# Editing a nanobody against an integrase DNA-binding protein

The target was an integrase DNA-binding domain-containing protein from Pseudomonadota, possibly a single domain of it. The site was a largely helical surface that mixed charged side chains with hydrophobic patches.

Target sequence: MPLTDMEARAAKPREKEYKLTDVQGLYLLIKPSGSKRWYLKYRFAGKESRIALGAYPQVTLGKAREQRDSIKIMIRNGINPSKKREVEKQEAIAETLTFKKVARDWHASNKRWSEDH

Starting nanobody: QVQLQESGGGLVQAGGSLRLSCAASGHTFSAFLMGWFRQAPGKEREFVGAISFSGSILSYADSVKDRFTISRDNAKNTVYLEMNNLKPEDTAVYYCAARLFYYDSASSARNYAYWGQGTQVTVSS

Co-folded model of the target and the binder:
């Protein structure tokens, strides 16, 4: 049975961690702390693995399902999802540093303008 | 590798409308969550809105809600920003951005790996 948003929202922590299973490898892990996190269980190159998809409720059931579907496309095309996520994180860090430099250079070049206001 | 190119910017009178386009080249455009950001002189990049790869999940910054609409055409690998009732405060360089993984907020610029060059929108009073 597919997981419902009501079930995800109402889930209470227990003494041991447990899963609420959706479909196609997606599940919500509830820890004793009350933490709720999405995971996708998948197979790649003959090995079973899992990838974290973020915390409920910041990541909704709908977002988790969309992410599952996009990851399945990656796997179908021979792309390791965990490695691709790491590459994307590094690229995002690099872009953030570039934007900070541009903003600083722009701000410095406009300090005369700021002083007139 | 994904390359993004914005177009449609320009000068417009207050109260007017513009439609920005973001064309994606490279692989798997339909798999990306796409965001629009803007940066005015002397300010940090500001979230404008985002659209999931299916198009079914949309979010907008409060300042543009009900005036701006994001849509996508995955057959054309293009995302649009329709801006209505423009105000001088909307003047900025507008950027489209893309990310593959959704596990945190769509509004945080630091989580987008791929960015366009930007297009200038100037709203005169």
């Amino acid at each position: 049975m597919p997981l419902t948003d009501m079930e995800a929202r109402a889930a209470k922590p227990r003494e041991k961690e447990y899963k609420l299973t959706d479909v196609q490898g997606l599940y919500l892990l509830i820890k004793p702390s009350g933490s709720k996190r999405w995971y996708l269980k998948y197979r790649f190159a003959g090995k079973e693995s899992r990838i974290a998809l973020g915390a409920y409720p910041q990541v909704t059931l709908g977002k988790a399902r969309e992410q599952r579907d996009s990851i399945k496309i990656m796997i179908r095309n021979g792309i390791n999802p965990s490695k691709k996520r790491e590459v994307e994180k590094q690229e995002a860090i690099a872009e953030t540093l570039t934007f900070k430099k541009v903003a600083r250079d722009w701000h410095a070049s406009n300090k005369r303008w700021s002083e007139d206001h | 590798q994904v390359q993004l190119q914005e177009s449609g910017g320009g000068l417009v009178q207050a109260g007017g409308s513009l439609r920005l386009s973001c064309a994606a080249s490279g692989h798997t455009f339909s798999a990306f969550l796409m965001g629009w950001f803007r940066q005015a002189p002397g300010k940090e990049r500001e979230f404008v809105g985002a659209i999931s790869f299916s198009g079914s999940i949309l979010s907008y910054a409060d300042s543009v809600k009900d005036r701006f609409t994001i849509s996508r055409d995955n057959a054309k690998n293009t995302v649009y920003l329709e801006m209505n009732n423009l105000k001088p405060e909307d003047t900025a360089v507008y950027y489209c951005a893309a990310r593959l993984f959704y596990y945190d907020s769509a509004s945080s610029a630091r989580n987008y790996a791929y960015w366009g060059q930007g297009t200038q929108v100037t709203v005169s009073s």

All structures and binding effects here were predicted by computation, not measured. Residues are numbered sequentially along each chain, without an antibody numbering scheme.

## Candidate 1: L100K

L100K, in the binder's CDR3 loop, sharply reduced predicted binding. Leu100 had rested against the target's Met74 and Lys84, while its backbone hydrogen-bonded to Gln67 and Glu88. No reliable pose emerged with lysine, perhaps because its long, positive side chain would approach Lys84.

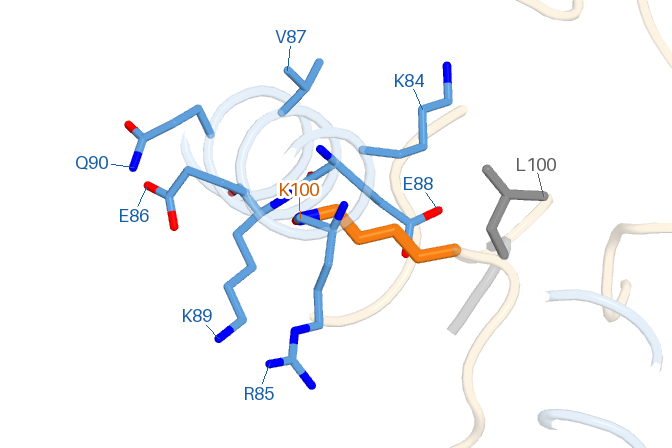
L100K overlaid on the earlier pose, with the old side chain gray, the new one orange and target residues, including Lys84 and Glu88, blue. Throughout, dashed lines are the polar contacts of just the one model drawn; only those that persist from model to model count as bonds in the text.

## Candidate 2: F101L and Y102F

Together, F101L and Y102F greatly reduced predicted binding. In CDR3, Phe101 had nestled among the target's Gln67, Ile71, Met74, Lys84 and Arg85, and Tyr102 had lain against Glu66 and Gln67. The candidate could not be placed confidently. Losing either the phenylalanine ring or the tyrosine hydroxyl may have mattered.

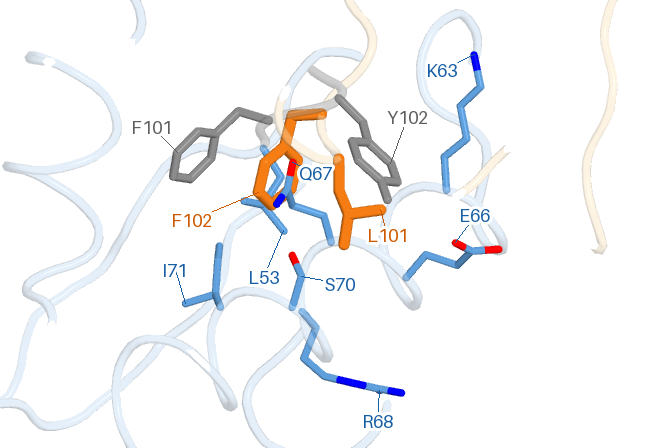
F101L and Y102F on the earlier pose, with target Glu66, Gln67 and Ile71.

## Candidate 3: A113Q

With A113Q, predicted binding was much reduced. Ala113, late in CDR3, had fitted against the target's helical Glu88, Glu91 and Ala92. Glutamine may have been too large for that spot, though there was no trustworthy pose to check.

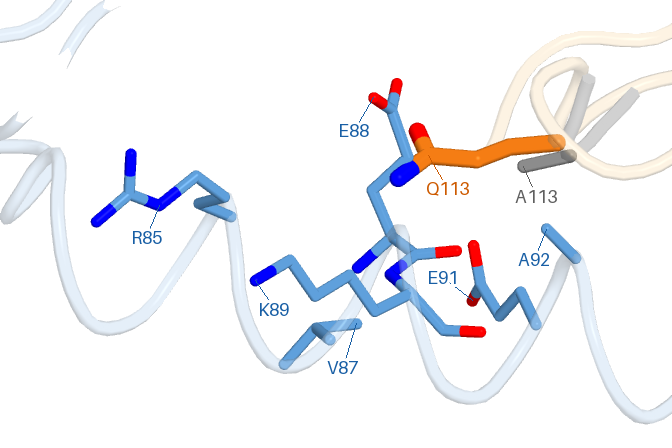
A113Q on the earlier pose, with target Glu88, Glu91 and Ala92.

## Candidate 4: Y103K and Y114F

The CDR3 pair Y103K and Y114F strongly reduced predicted binding and left the pose uncertain. Tyr103 had leaned on the target's Arg85 and Lys89, where another positive charge would plausibly be repelled. Tyr114 had hydrogen-bonded to target Glu91, which a phenylalanine side chain cannot do.

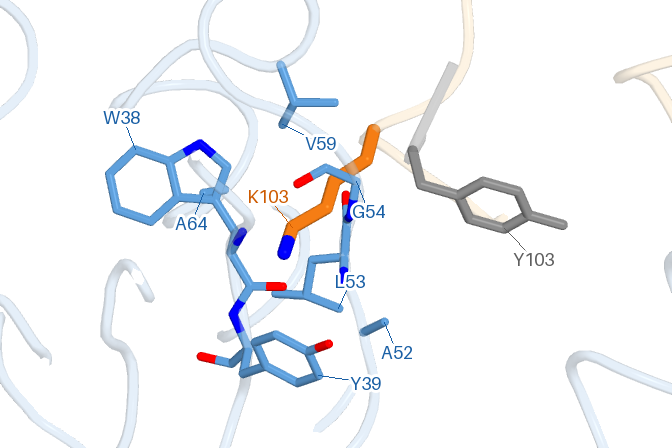
Y103K on the earlier pose, with target Ala52, Leu53 and Gly54.

## Candidate 5: F53I

F53I, in CDR2, reduced predicted binding. Phe53 had only grazed the target's Glu66. Ile53 formed a backbone hydrogen bond to that glutamate, and the binder's Tyr102 gained a bond to it too. These added contacts did not explain the decline.

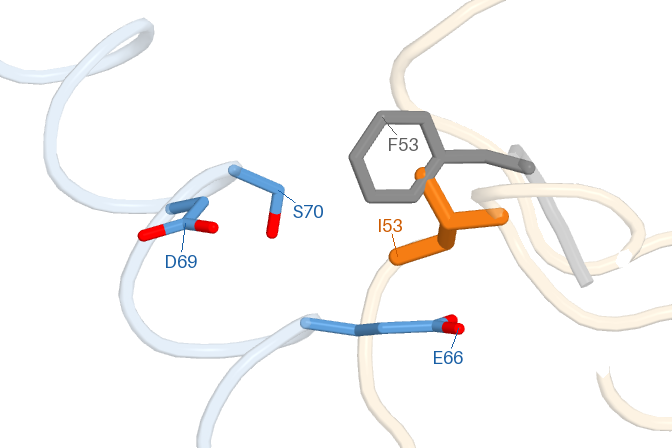
F53I with target Glu66, Asp69 and Ser70.

## Candidate 6: L100S

L100S improved predicted binding, and this candidate became the running best. Serine gave up leucine's contacts with target Met74 and Lys84, kept the backbone bonds to Gln67 and Glu88, and added a side-chain hydrogen bond to Glu88. A small hydroxyl donor probably suited that carboxylate. Elsewhere, the binder's Phe53 settled against target Gln67 and Ser70, while its Phe101 lost a backbone bond to Glu88.

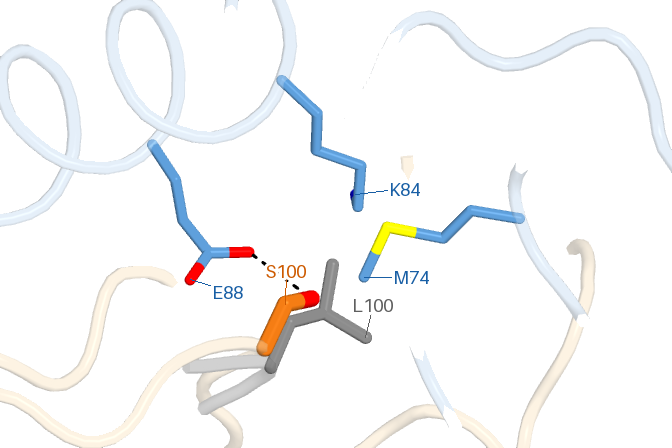
L100S with target Met74, Lys84 and Glu88.

## Candidate 7: R99S and Y103R

Combining R99S with Y103R in CDR3 greatly reduced predicted binding, and no dependable pose remained. Arg99 had only brushed target Glu88, while Tyr103 had contacted target Arg85. Charge repulsion at position 103 would fit both this result and candidate 4, but neither edit there was tested alone.

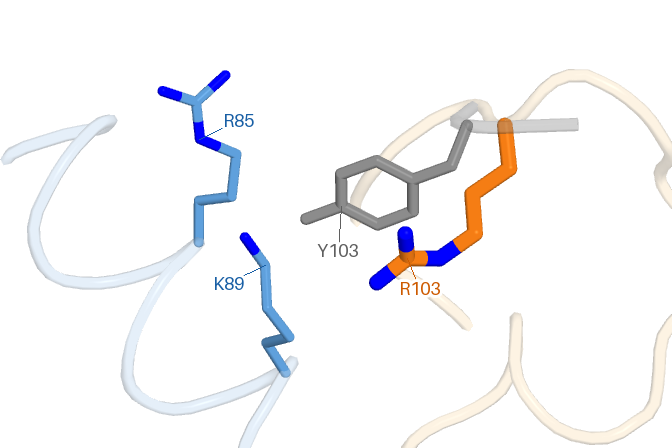
Y103R on the earlier pose, with target Arg85 and Lys89.

## Candidate 8: A31L and S100V

After A31L and S100V, predicted binding was reduced. In CDR1, leucine turned alanine's faint touch on target Ser70 and Ile73 into closer packing. Val100 kept the backbone bonds and lay against target Glu88, but lacked serine's hydrogen-bonding hydroxyl. That loss may have outweighed the extra packing.

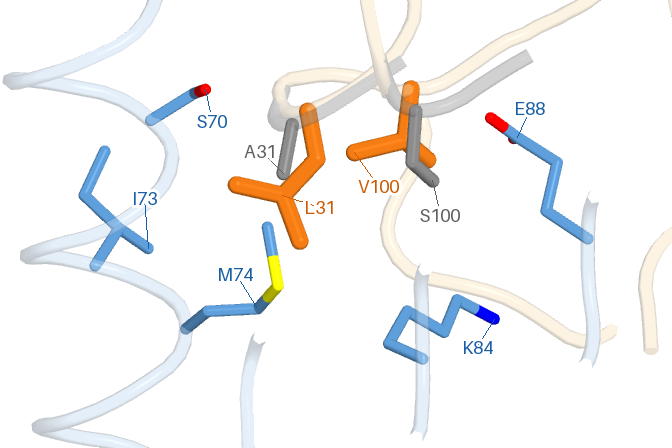
A31L and S100V with target Ser70, Ile73 and Glu88.

## Candidate 9: Y102S and Y114N

Y102S with Y114N reduced predicted binding severely. Tyr102 had contacted target Lys63 and made a backbone bond to Gln67, while Tyr114 had covered target Glu88 and Glu91, hydrogen-bonding to the latter. Removing both CDR3 rings may have cost too much contact surface, though the new pose was unreliable.

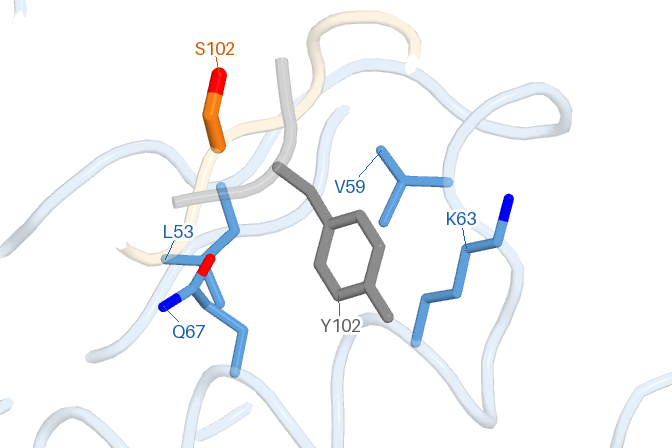
Y102S on the earlier pose, with target Lys63 and Gln67.

## Candidate 10: T28L and A113Y

Pairing T28L with A113Y reduced predicted binding. In CDR1, Thr28 had touched target Ile73, whereas leucine met Asn77 and Ile79 instead. Tyr113 retained alanine's contacts with target Glu88 and Ala92 but lost Glu91. As with A113Q, bulk may have been unwelcome, although T28L could have contributed.

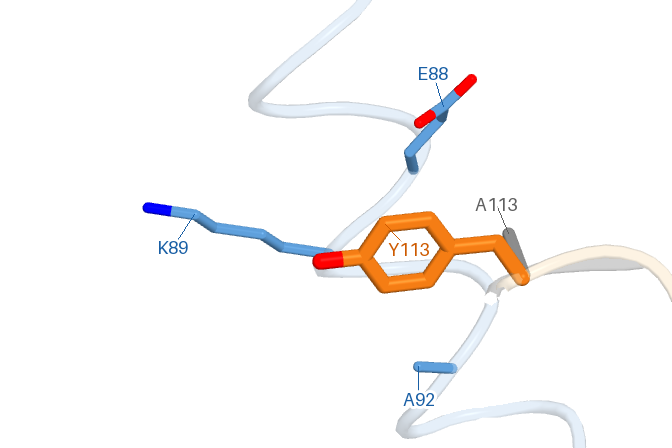
A113Y with target Glu88 and Ala92, the old binder overlaid on the new pose.

## Candidate 11: S100D

S100D left predicted binding heavily reduced. Ser100 had donated a hydrogen bond to target Glu88, and aspartate would instead bring two negative charges together. Repulsion was a likely cause, though no convincing pose was available to confirm it.

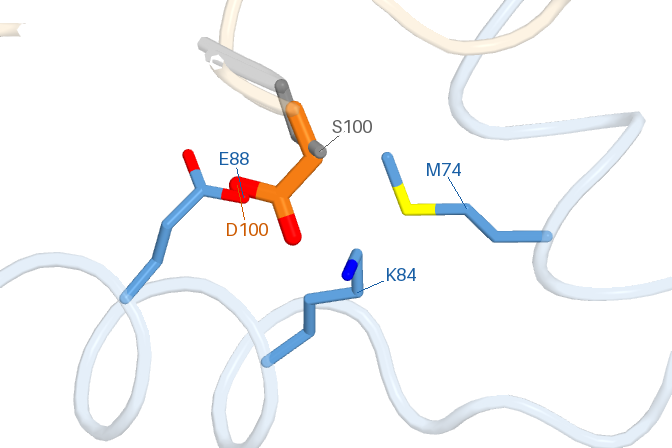
S100D on the earlier pose, with target Met74, Lys84 and Glu88.

## Candidate 12: F53K

F53K sharply reduced predicted binding. In the running best, Phe53 spanned target Glu66, Gln67 and Ser70, with a backbone bond to Glu66. Lysine engaged only Ser70, and the binder's Ser56 lost its bond to Glu66. New hydrogen bonds, from Lys53 to Ser70 and binder Tyr102 to Glu66, apparently could not replace the ring's broad contact.

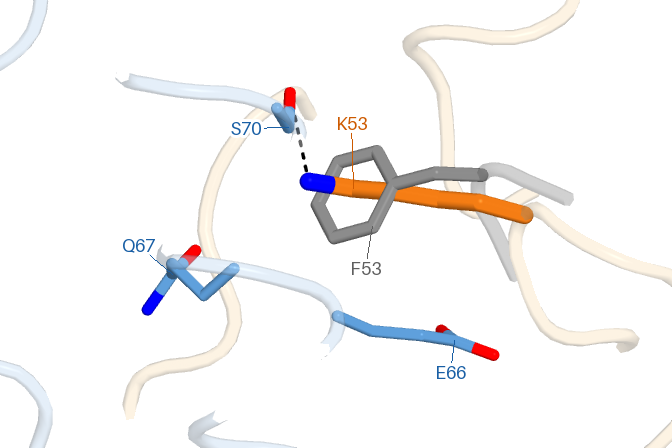
F53K with target Glu66, Gln67 and Ser70.

## Candidate 13: Y112R

With Y112R, predicted binding was greatly reduced and the pose became uncertain. Tyr112 had scarcely reached target Ala92, so its contacts offered little explanation. The ring may have supported the shape of CDR3.

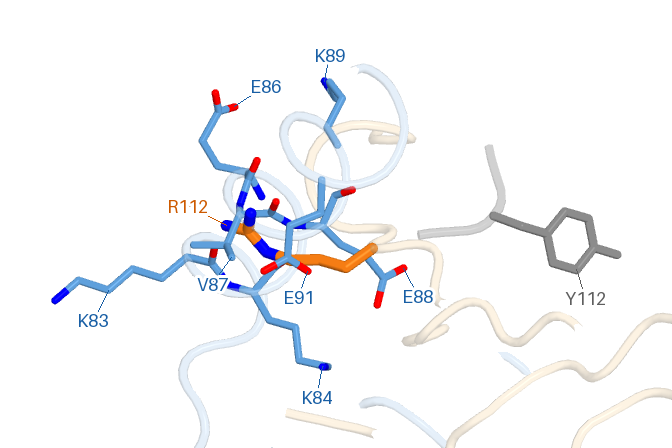
Y112R on the earlier pose, with target Glu88, Lys89 and Glu91.

## Candidate 14: S30T and A31L

S30T and A31L improved predicted binding, and both CDR1 edits joined the running best. Ser30 had skimmed target Ile73, and threonine made no lasting contact. Leu31 packed against target Ser70, Ile73 and Met74, a largely hydrophobic patch that alanine had hardly reached. Leucine was the likelier contributor, though never isolated, which also suggested that valine had caused candidate 8's decline.

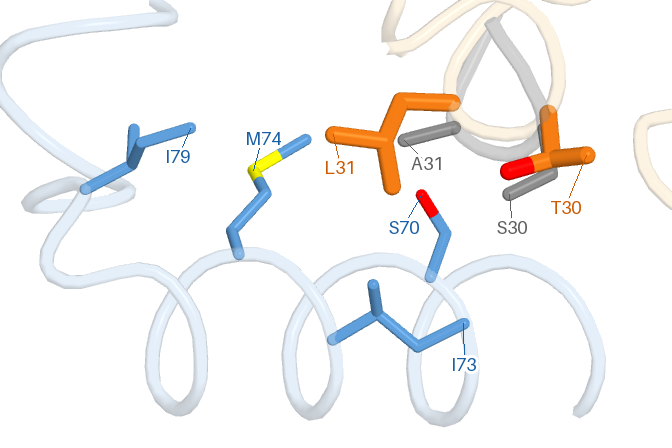
S30T and A31L with target Ser70, Ile73 and Met74.

## Candidate 15: S52W

S52W, in CDR2, reduced predicted binding. Like serine, tryptophan hydrogen-bonded to target Glu66, and it added packing against Lys63 and Glu66. The binder's Phe101 gained contacts too, but its Phe53 lost hold of Glu66 and its Leu31 left target Met74. The large ring may have displaced these other binder residues.

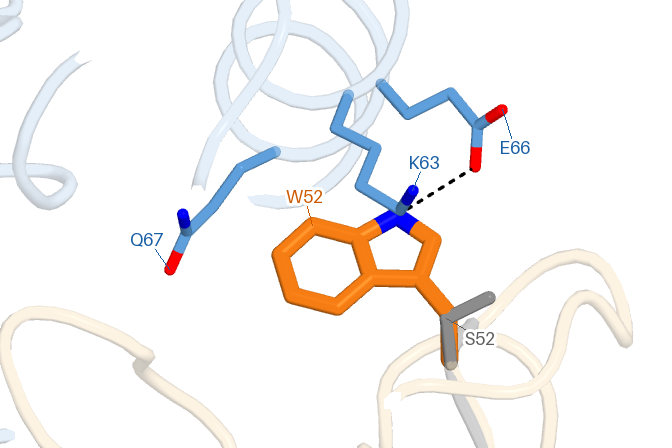
S52W with target Lys63, Glu66 and Gln67, the old binder overlaid on the new pose.

## Candidate 16: S107P and Y114F

The CDR3 edits S107P and Y114F improved predicted binding and were kept. Position 107 made no stable target contact before or after. Phe114 stayed against target Glu88 but gave up tyrosine's packing and hydrogen bond with Glu91. Meanwhile, the binder's Asp104 gained a salt bridge to target Arg37 and contact with Gly54, and its Tyr102 settled against target Gln67.

Proline may have steadied a favorable loop shape, but the edits were not separated. Tolerance of Y114F here pointed to Y103K as the problem in candidate 4.

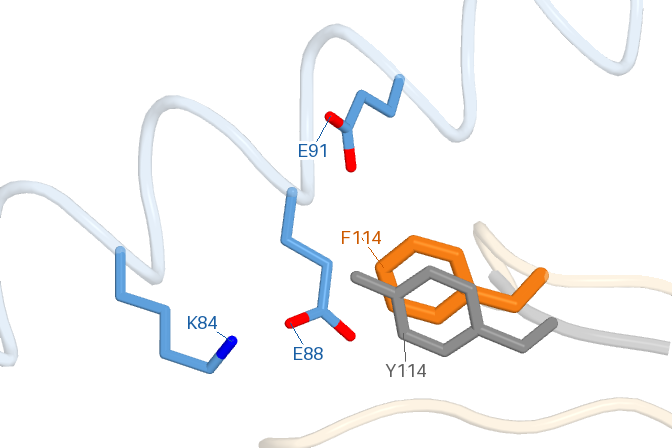
Y114F with target Lys84, Glu88 and Glu91.

## Combining S30T, A31L, L100S, S107P and Y114F

Candidate 16 was the overall best. With these five edits, predicted binding was greatly improved over the start, and the interface was modelled with confidence.

Final sequence: QVQLQESGGGLVQAGGSLRLSCAASGHTFTLFLMGWFRQAPGKEREFVGAISFSGSILSYADSVKDRFTISRDNAKNTVYLEMNNLKPEDTAVYYCAARSFYYDSAPSARNYAFWGQGTQVTVSS

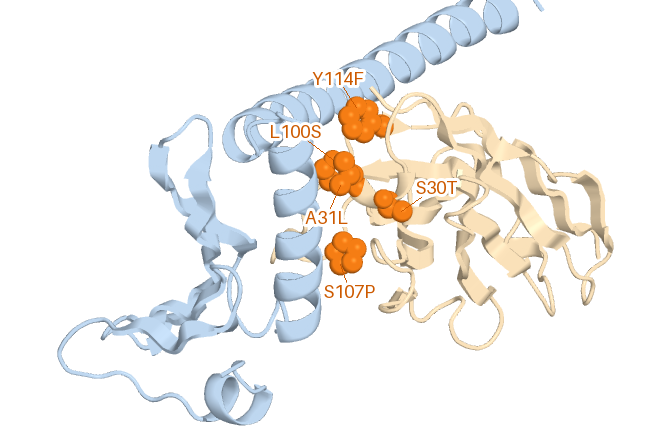
The final complex, with the target pale blue, the binder pale orange and side chains that differ from the start as orange spheres.

## What this target wants from a binder

The predictions favored an interface centered on CDR3. The binder's Phe101 supplied a ring for the patch around target Ile71 and Met74, flanked by aromatic Tyr102 and a small hydrogen-bond donor, Ser100, facing target Glu88. Acidic Asp104 paired with target Arg37, while compact Ala113 and an aromatic residue at 114 lay against the Glu88 helix.

In CDR2, the favored design surrounded target Glu66 with serines at 52, 54 and 56 and kept a ring at 53. In CDR1, hydrophobic Leu31 reached target Ile73 and Met74.

The predictions disfavored either charge at binder position 100, bulk at 52 or 113, isoleucine or lysine at 53, and arginine at 112. Less certainly, since the evidence came from paired edits, they also argued against positive charge at 103 and against removing the rings at 101, 102 and 114.